# Recognition of a DUF504 protein by an antibody Fv

The target is a DUF504 domain-containing protein from Pyrodictiaceae: MCTRVIVGRKRGVIEEQLRRIIYGNKCLNCTILVVDRARTVGYREIPASVIVKVTQSYLVLKDGTIIPLHRILCIKDERGNIIWKR

The starting binder is an antibody Fv: VH: QVQLVQSGAEVKKPGSSVKVSCKASGGTFKFPIDSWVRQAPGQGLEWMGGILFVLGRANYAQKFQGRVTITADESTSTAYMELSSLRSEDTAVYYCARHLPIKRGEISYVTDGLGIWGQGTTVTVSS VL: QSALTQPASVSASPGQSITISCTGTSSDVGNLDYASWYQQHPGKAPKLLIFDVSNRPSGVSHRFSGSKSGNTASLTISGLQAEDEADYYCASPIDDDKLVFGTGTKVTVL

The two are predicted to dock like this:
Amino acid sequence: MCTRVIVGRKRGVIEEQLRRIIYGNKCLNCTILVVDRARTVGYREIPASVIVKVTQSYLVLKDGTIIPLHRILCIKDERGNIIWKR
Amino acid sequence: QVQLVQSGAEVKKPGSSVKVSCKASGGTFKFPIDSWVRQAPGQGLEWMGGILFVLGRANYAQKFQGRVTITADESTSTAYMELSSLRSEDTAVYYCARHLPIKRGEISYVTDGLGIWGQGTTVTVSS
Amino acid sequence: QSALTQPASVSASPGQSITISCTGTSSDVGNLDYASWYQQHPGKAPKLLIFDVSNRPSGVSHRFSGSKSGNTASLTISGLQAEDEADYYCASPIDDDKLVFGTGTKVTVL
Repeated sequence: MCTRVIVGRKRGVIEEQLRRIIYGNKCLNCTILVVDRARTVGYREIPASVIVKVTQSYLVLKDGTIIPLHRILCIKDERGNIIWKR
Repeated sequence: QVQLVQSGAEVKKPGSSVKVSCKASGGTFKFPIDSWVRQAPGQGLEWMGGILFVLGRANYAQKFQGRVTITADESTSTAYMELSSLRSEDTAVYYCARHLPIKRGEISYVTDGLGIWGQGTTVTVSS
Repeated sequence: QSALTQPASVSASPGQSITISCTGTSSDVGNLDYASWYQQHPGKAPKLLIFDVSNRPSGVSHRFSGSKSGNTASLTISGLQAEDEADYYCASPIDDDKLVFGTGTKVTVL
């Protein structure tokens, strides 16, 4: 027990939610809010339907765009309920 | 069509505080972002701050840092701006305004453009 | 502190074109890649005319156009009409997540 300070990383809550949405088809009409630009009030609202891959660090969209998971701020379902927020 | 309706005019004494509300109706934005802008009589527009509703995450112009508090209640679609330690130079019309999204393909981009404005709230500070 | 500077006033006759400049300082306002423009009639709230330099929202007349060069954004009003007599403001993001408005331009139609 005393030798186990940090063994490995748990899959983050956001990654788990994204994998349920994308691979488990748990929210086909969810919308993901991401920060888009560092210098402005720049946000993107991404429908879950355009995400084709989820990794520990990134989303990949249909057009090949890569979005780091740390840019994700919130996920809402089609009714506006918060599935996850930072 | 989304409308922003603000609370009524206020007359305040120096040193007091004012809290202006801004309620959205007539539609829904999935992730609303509002700004607060003021205009003193005969003067230009002055940005005070803004808020992302879903996170309650506000930011402020440096001039107002420490005196302004912007909050939002997503359940009532209402934003609030509170200005404390009022002075006569705070006499102005105070506007809320909503950032306009644009759609490119299936993705919506929230822009810096203030596309929907409240009617304005006149705040008069006099002794 | 940084500001966006506009001419105080511009005037022209009906049917003419005018251009309103909006010039930023180089320290806090970048190349104005996200500049916006607003029209304000007396006693009324501002109205968005242009966002992201040159994009016109639905319902805004094609007589309004926007452009930029370097740290100067420009609003052009073609075919000037009496109802175009108003105050005009540019705006731009600064730093990470803040906006600044220009000094404002009064347009007189005559």

The site consists mostly of β-strands. Heavy-chain loops CDR-H1 and CDR-H2 cover the surface around target Leu33, Cys74 and Lys76, while CDR-H3 pairs with the backbone of target Tyr43 and Glu45. Binder residues are labelled VH or VL, and unlabelled residues belong to the target. Numbering is sequential along each chain.

All structures and binding outcomes here are computed predictions, not assay measurements. Each step mutates the reference, the best design so far, and is compared with it.

## Step 1: VH p.His99Met

With VH p.His99Met, predicted binding is greatly reduced. VH His99 only grazes target Val41, and the mutant cannot be placed reliably on the target. The contacts do not explain the loss, although the histidine may support the shape of CDR-H3.

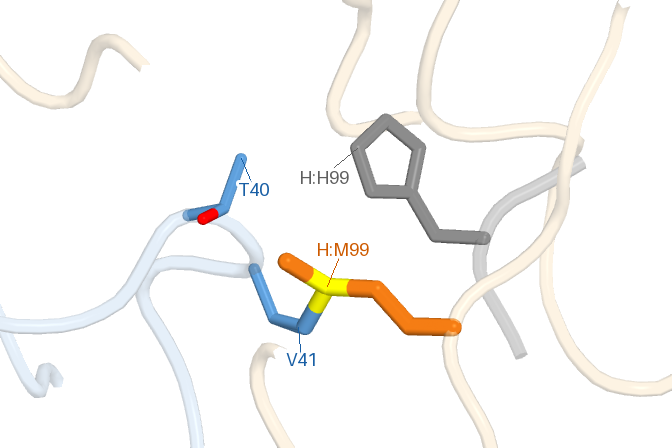
VH p.His99Met is shown with the old side chain gray, the new one orange, and target Thr40 and Val41 blue. Here and below, any dashes link polar atoms that lie close in one sampled model; a bond that most other predictions lack is treated as absent in the text.

## Step 2: VH p.Arg104Lys / VL p.Tyr34Glu

VH p.Arg104Lys / VL p.Tyr34Glu gives a poorer predicted binder. Neither original residue engages the target consistently, nor does VH Lys104. VL Glu34 actually gains contact with target Thr40, so the cause is unclear.

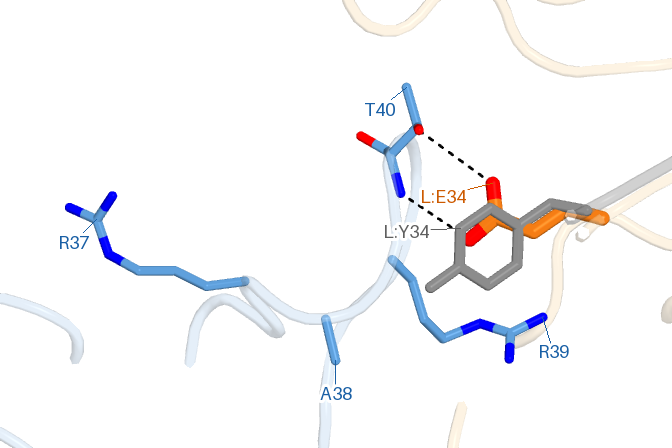
VL p.Tyr34Glu appears beside target Arg37, Ala38, Arg39 and Thr40.

## Step 3: VH p.Phe31Glu

The modelled interface deteriorates with VH p.Phe31Glu. The phenylalanine rests against target Thr31, Leu33, Glu45, Cys74 and Lys76. Glutamate forms a salt bridge to Lys76 but surrenders most of that packing and approaches the negative Glu45. Lost nonpolar contact and charge repulsion probably outweigh the new ion pair.

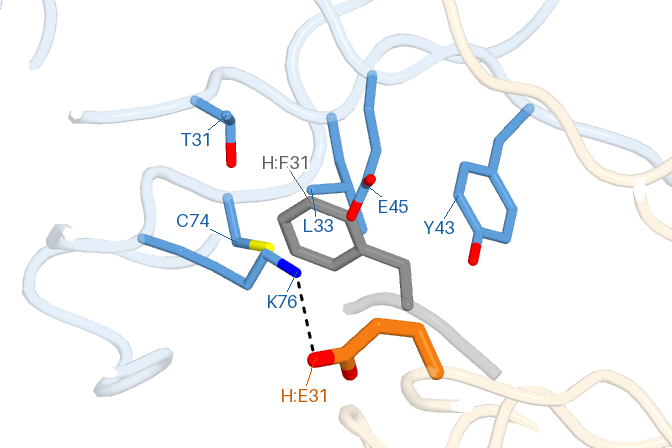
VH p.Phe31Glu is drawn with target Leu33, Glu45, Cys74 and Lys76.

## Step 4: VH p.Tyr109Gln / VH p.Val110Gln

Predicted binding is improved by VH p.Tyr109Gln / VH p.Val110Gln, and both mutations enter the reference. Where VH Tyr109 simply lies against target Arg44, glutamine also reaches Arg39 and hydrogen-bonds to Asp36 and the Tyr43 backbone. VH Gln110 keeps valine's packing and backbone pairing with Tyr43 and adds a hydrogen bond to Glu45.

Neutral amides can both donate and accept hydrogen bonds, which plausibly suits this surface of mixed charge. Neither mutation can be credited alone.

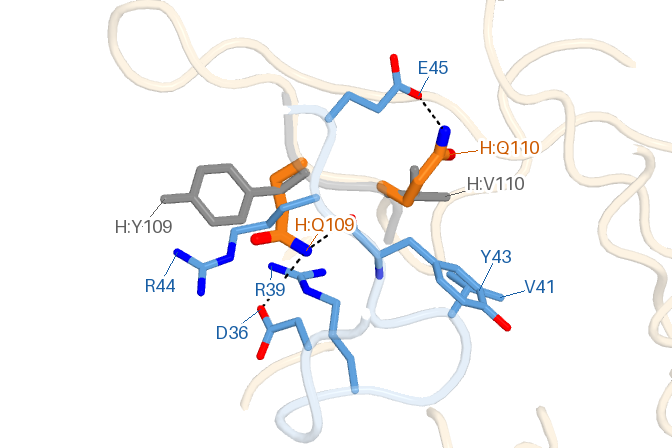
VH p.Tyr109Gln / VH p.Val110Gln is shown with target Asp36, Arg39, Tyr43, Arg44 and Glu45.

## Step 5: VH p.Thr111Ser / VL p.Tyr34Lys

VH p.Thr111Ser / VL p.Tyr34Lys reduces predicted binding. In the current reference, VL Tyr34 contacts target Ala38 and Arg39 and hydrogen-bonds to the Ala38 backbone. Lysine holds none of these interactions, and the salt bridge from VL Asp52 to Arg39 disappears. A positive charge may be unwelcome near Arg39, though the serine, marginal at the interface like the threonine before it, could also contribute.

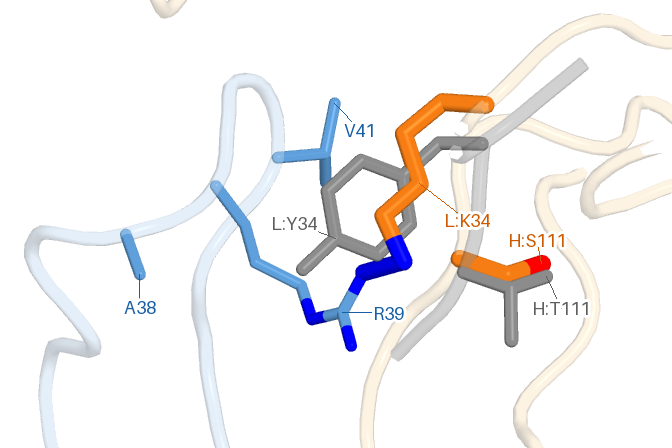
VH p.Thr111Ser / VL p.Tyr34Lys appears with target Ala38, Arg39 and Val41.

## Step 6: VH p.Phe31Pro / VH p.Ile33Leu

The modelled interface deteriorates sharply with VH p.Phe31Pro / VH p.Ile33Leu. Proline replaces the broad aromatic packing with only a backbone hydrogen bond to target Tyr43, while VH residue 33 moves from Tyr43 to Val41. The binder shifts, and VH Lys30 releases Thr31 and Lys76. Loss of the aromatic ring is a likely contributor, perhaps compounded by proline's backbone constraint.

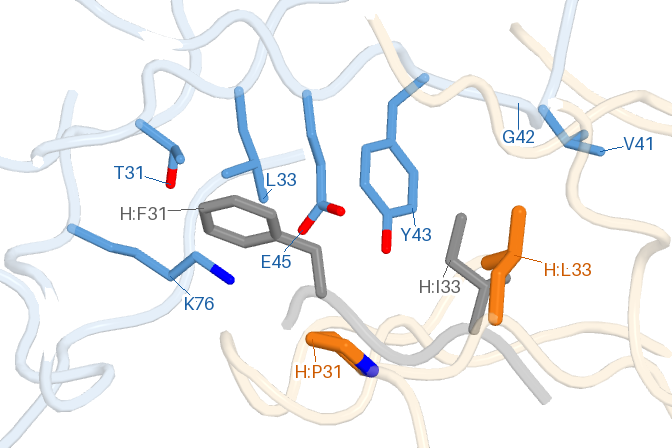
VH p.Phe31Pro / VH p.Ile33Leu is drawn with target Leu33, Val41, Tyr43 and Lys76.

## Step 7: VH p.Gln110Tyr / VL p.Asp96Leu

Predicted binding is essentially unchanged by VH p.Gln110Tyr / VL p.Asp96Leu, and the reference stands. Tyrosine preserves the backbone pairing with target Tyr43 and the hydrogen bond to Glu45, suggesting that either polar side chain can serve. VL Asp96 merely brushes Thr40, and leucine finds no lasting partner.

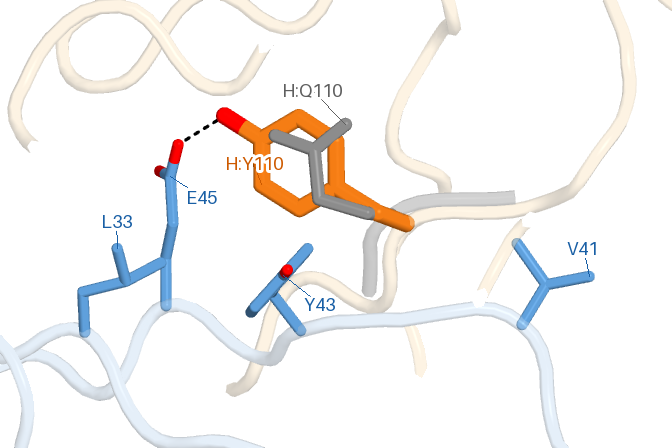
VH p.Gln110Tyr is shown with target Leu33, Val41, Tyr43 and Glu45.

## Step 8: VH p.Ile107Thr / VH p.Ser108Ile

VH p.Ile107Thr / VH p.Ser108Ile yields a better predicted binder, which becomes the reference. Threonine retains contact with target Arg44 and Ile46, reaches Pro47 and adds a hydrogen bond to Arg44. VH Ile108 pairs with the Glu45 backbone as serine does, and VH Arg104 gains a salt bridge to Asp36 despite approaching the positive Arg44.

Both new residues are β-branched and may favor an extended strand, but their contributions are not separated.

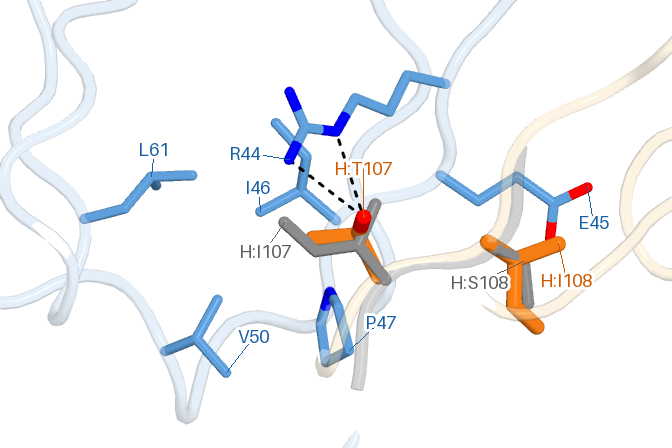
VH p.Ile107Thr / VH p.Ser108Ile appears alongside target Arg44, Glu45, Ile46 and Pro47.

## Step 9: VH p.Leu55Arg / VH p.Thr107Arg

Predicted binding falls steeply with VH p.Leu55Arg / VH p.Thr107Arg. In the reference, VH Leu55 lies against target Leu73 and Lys85, and VH Thr107 hydrogen-bonds to Arg44. The mutant has no dependable binding geometry, so crowding or repulsion near these basic residues remains a conjecture.

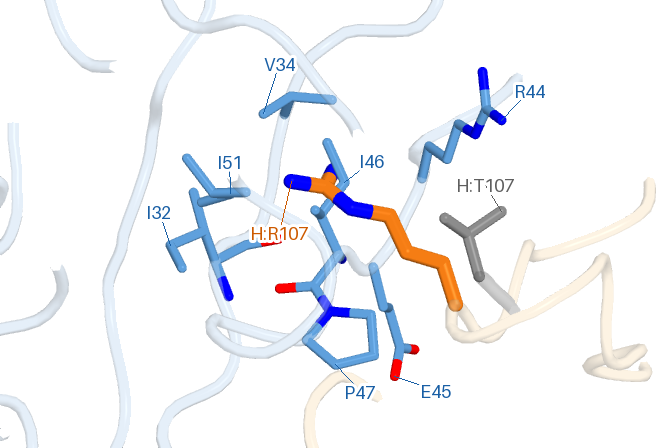
VH p.Thr107Arg, superposed on the earlier design's pose, is shown with target Arg44, Ile46 and Pro47.

## Step 10: VL p.Asp97Leu

The modelled interface improves with VL p.Asp97Leu, which is carried forward. Aspartate scarcely reaches target Thr40 and Val41, whereas leucine settles against Tyr43. That tyrosine also gains hydrogen bonds from VH Arg57 and VL Asp96, and VH Asp112 forms a salt bridge to Arg39. A nonpolar neighbor probably suits the aromatic ring and helps organize the polar contacts around it.

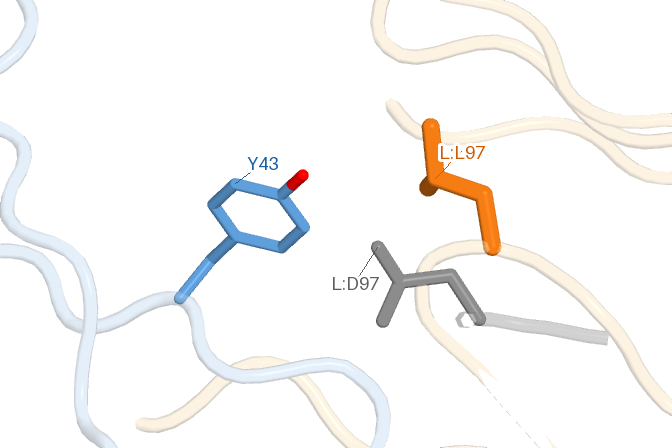
VL p.Asp97Leu is shown at target Tyr43, with the earlier binder superposed on the mutant's pose.

## Step 11: VH p.Phe31Met / VH p.Val54Trp

VH p.Phe31Met / VH p.Val54Trp makes a much poorer predicted binder. Methionine keeps target Thr31, Leu33 and Glu45 but loses Cys74 and Lys76. Tryptophan touches the latter pair, as valine does, and trades Ile82 for Leu33. VH Leu52 loses Leu33, and VH Gln110 its hydrogen bond to Glu45. Both replacements are hydrophobic, which suggests that shape also matters here.

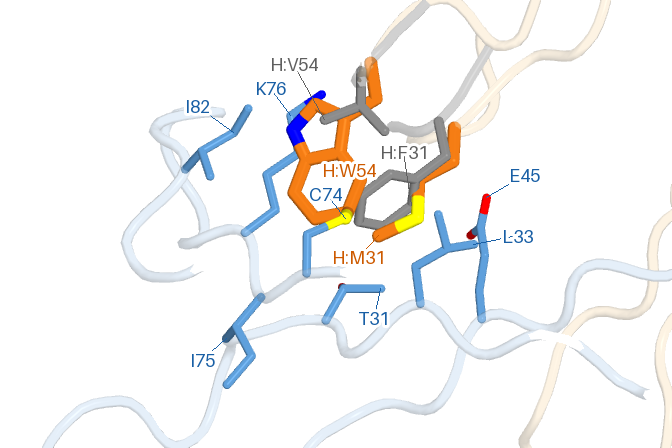
VH p.Phe31Met / VH p.Val54Trp is drawn with target Leu33, Cys74, Lys76 and Ile82.

## Step 12: VH p.Phe31Leu / VL p.Asp95Thr

With VH p.Phe31Leu / VL p.Asp95Thr, predicted binding is strongly reduced. Leucine contacts target Leu33, Tyr43 and Glu45 but misses Thr31, Cys74 and Lys76. VL residue 95 goes from no stable contact to a glancing one with Thr40. The missing aromatic surface seems the likelier cause, although this step does not isolate it.

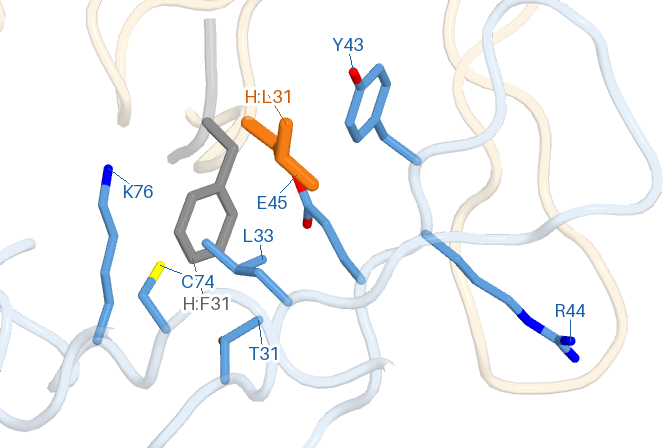
VH p.Phe31Leu appears among target Thr31, Leu33, Tyr43, Glu45, Cys74 and Lys76.

## Step 13: VH p.Leu52Arg / VL p.Leu97Arg

VH p.Leu52Arg / VL p.Leu97Arg causes the modelled interface to deteriorate severely. Both leucines adjoin target Tyr43, and VH Leu52 also meets Leu33. VH Arg52 keeps Tyr43 but leaves Leu33 and bonds to the Val41 backbone, while VL Arg97 turns to Thr40. The binder shifts, plausibly because long charged side chains fit poorly around the ring.

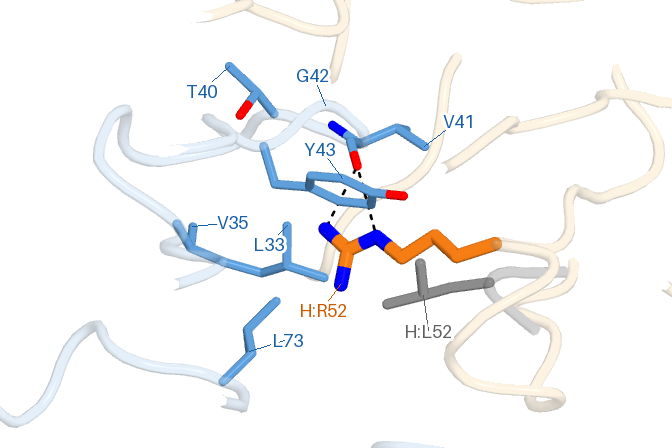
VH p.Leu52Arg is shown with target Leu33, Val41 and Tyr43.

## Step 14: VH p.Glu106Pro / VL p.Asp52Asn

VH p.Glu106Pro / VL p.Asp52Asn leaves predicted binding about the same and is not retained. Proline keeps contact with target Val50 and adds Asp63. Asparagine gives up the salt bridge to Arg39, and VH Asp112 loses its own. Either these bridges contribute little or the proline compensates for them.

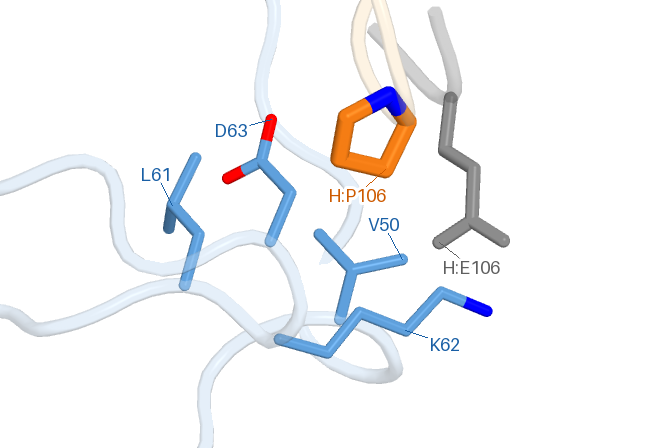
VH p.Glu106Pro is drawn beside target Val50, Leu61, Lys62 and Asp63.

## Step 15: VH p.Lys30Gln

Predicted binding is reduced by VH p.Lys30Gln. The backbone hydrogen bond to target Lys76 survives, but packing moves from Thr31 and Lys76 to Glu45. Lysine's longer hydrocarbon stem may cover this part of the site better.

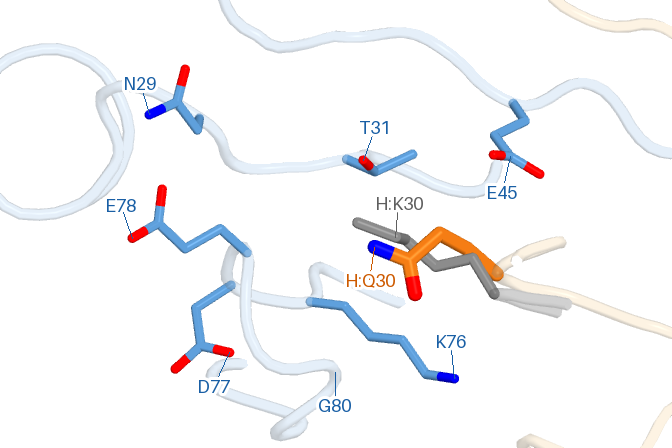
VH p.Lys30Gln appears with target Thr31, Glu45 and Lys76.

## The resulting design

The best design combines VH p.Ile107Thr / VH p.Ser108Ile / VH p.Tyr109Gln / VH p.Val110Gln / VL p.Asp97Leu. It is a far better predicted binder than the starting Fv, and its interface is modelled with confidence.

Its sequences are: VH: QVQLVQSGAEVKKPGSSVKVSCKASGGTFKFPIDSWVRQAPGQGLEWMGGILFVLGRANYAQKFQGRVTITADESTSTAYMELSSLRSEDTAVYYCARHLPIKRGETIQQTDGLGIWGQGTTVTVSS VL: QSALTQPASVSASPGQSITISCTGTSSDVGNLDYASWYQQHPGKAPKLLIFDVSNRPSGVSHRFSGSKSGNTASLTISGLQAEDEADYYCASPIDDLKLVFGTGTKVTVL

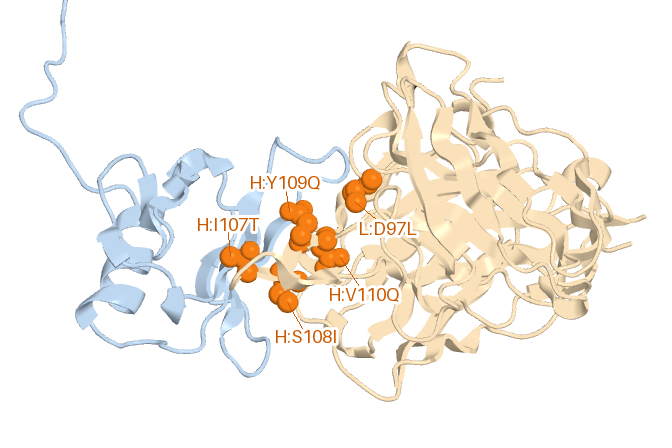
The whole complex shows the target in pale blue, the binder in pale orange, and side chains that differ from the start as orange spheres.

## What this target wants from a binder

The predictions favor phenylalanine at VH 31, spanning the surface around target Leu33 and Cys74, with lysine at VH 30 beside it. Around target Tyr43 they favor aliphatic side chains, most directly VL Leu97. Paired mutations also suggest keeping VH Ile33, VH Leu52, VH Val54 and VH Leu55.

Along the target strand from Tyr43 to Pro47, the favored CDR-H3 pairs backbone to backbone and adds neutral hydrogen-bonding side chains. It carries threonine, isoleucine and glutamine at VH 107 to 109, then glutamine or possibly tyrosine at VH 110.

The predictions argue against arginine at the nonpolar contacts, against replacing VH Phe31 even with leucine or methionine, and against either charge at VL 34, although these cautions rest largely on paired mutations. They also favor retaining VH His99, however little of the target it touches.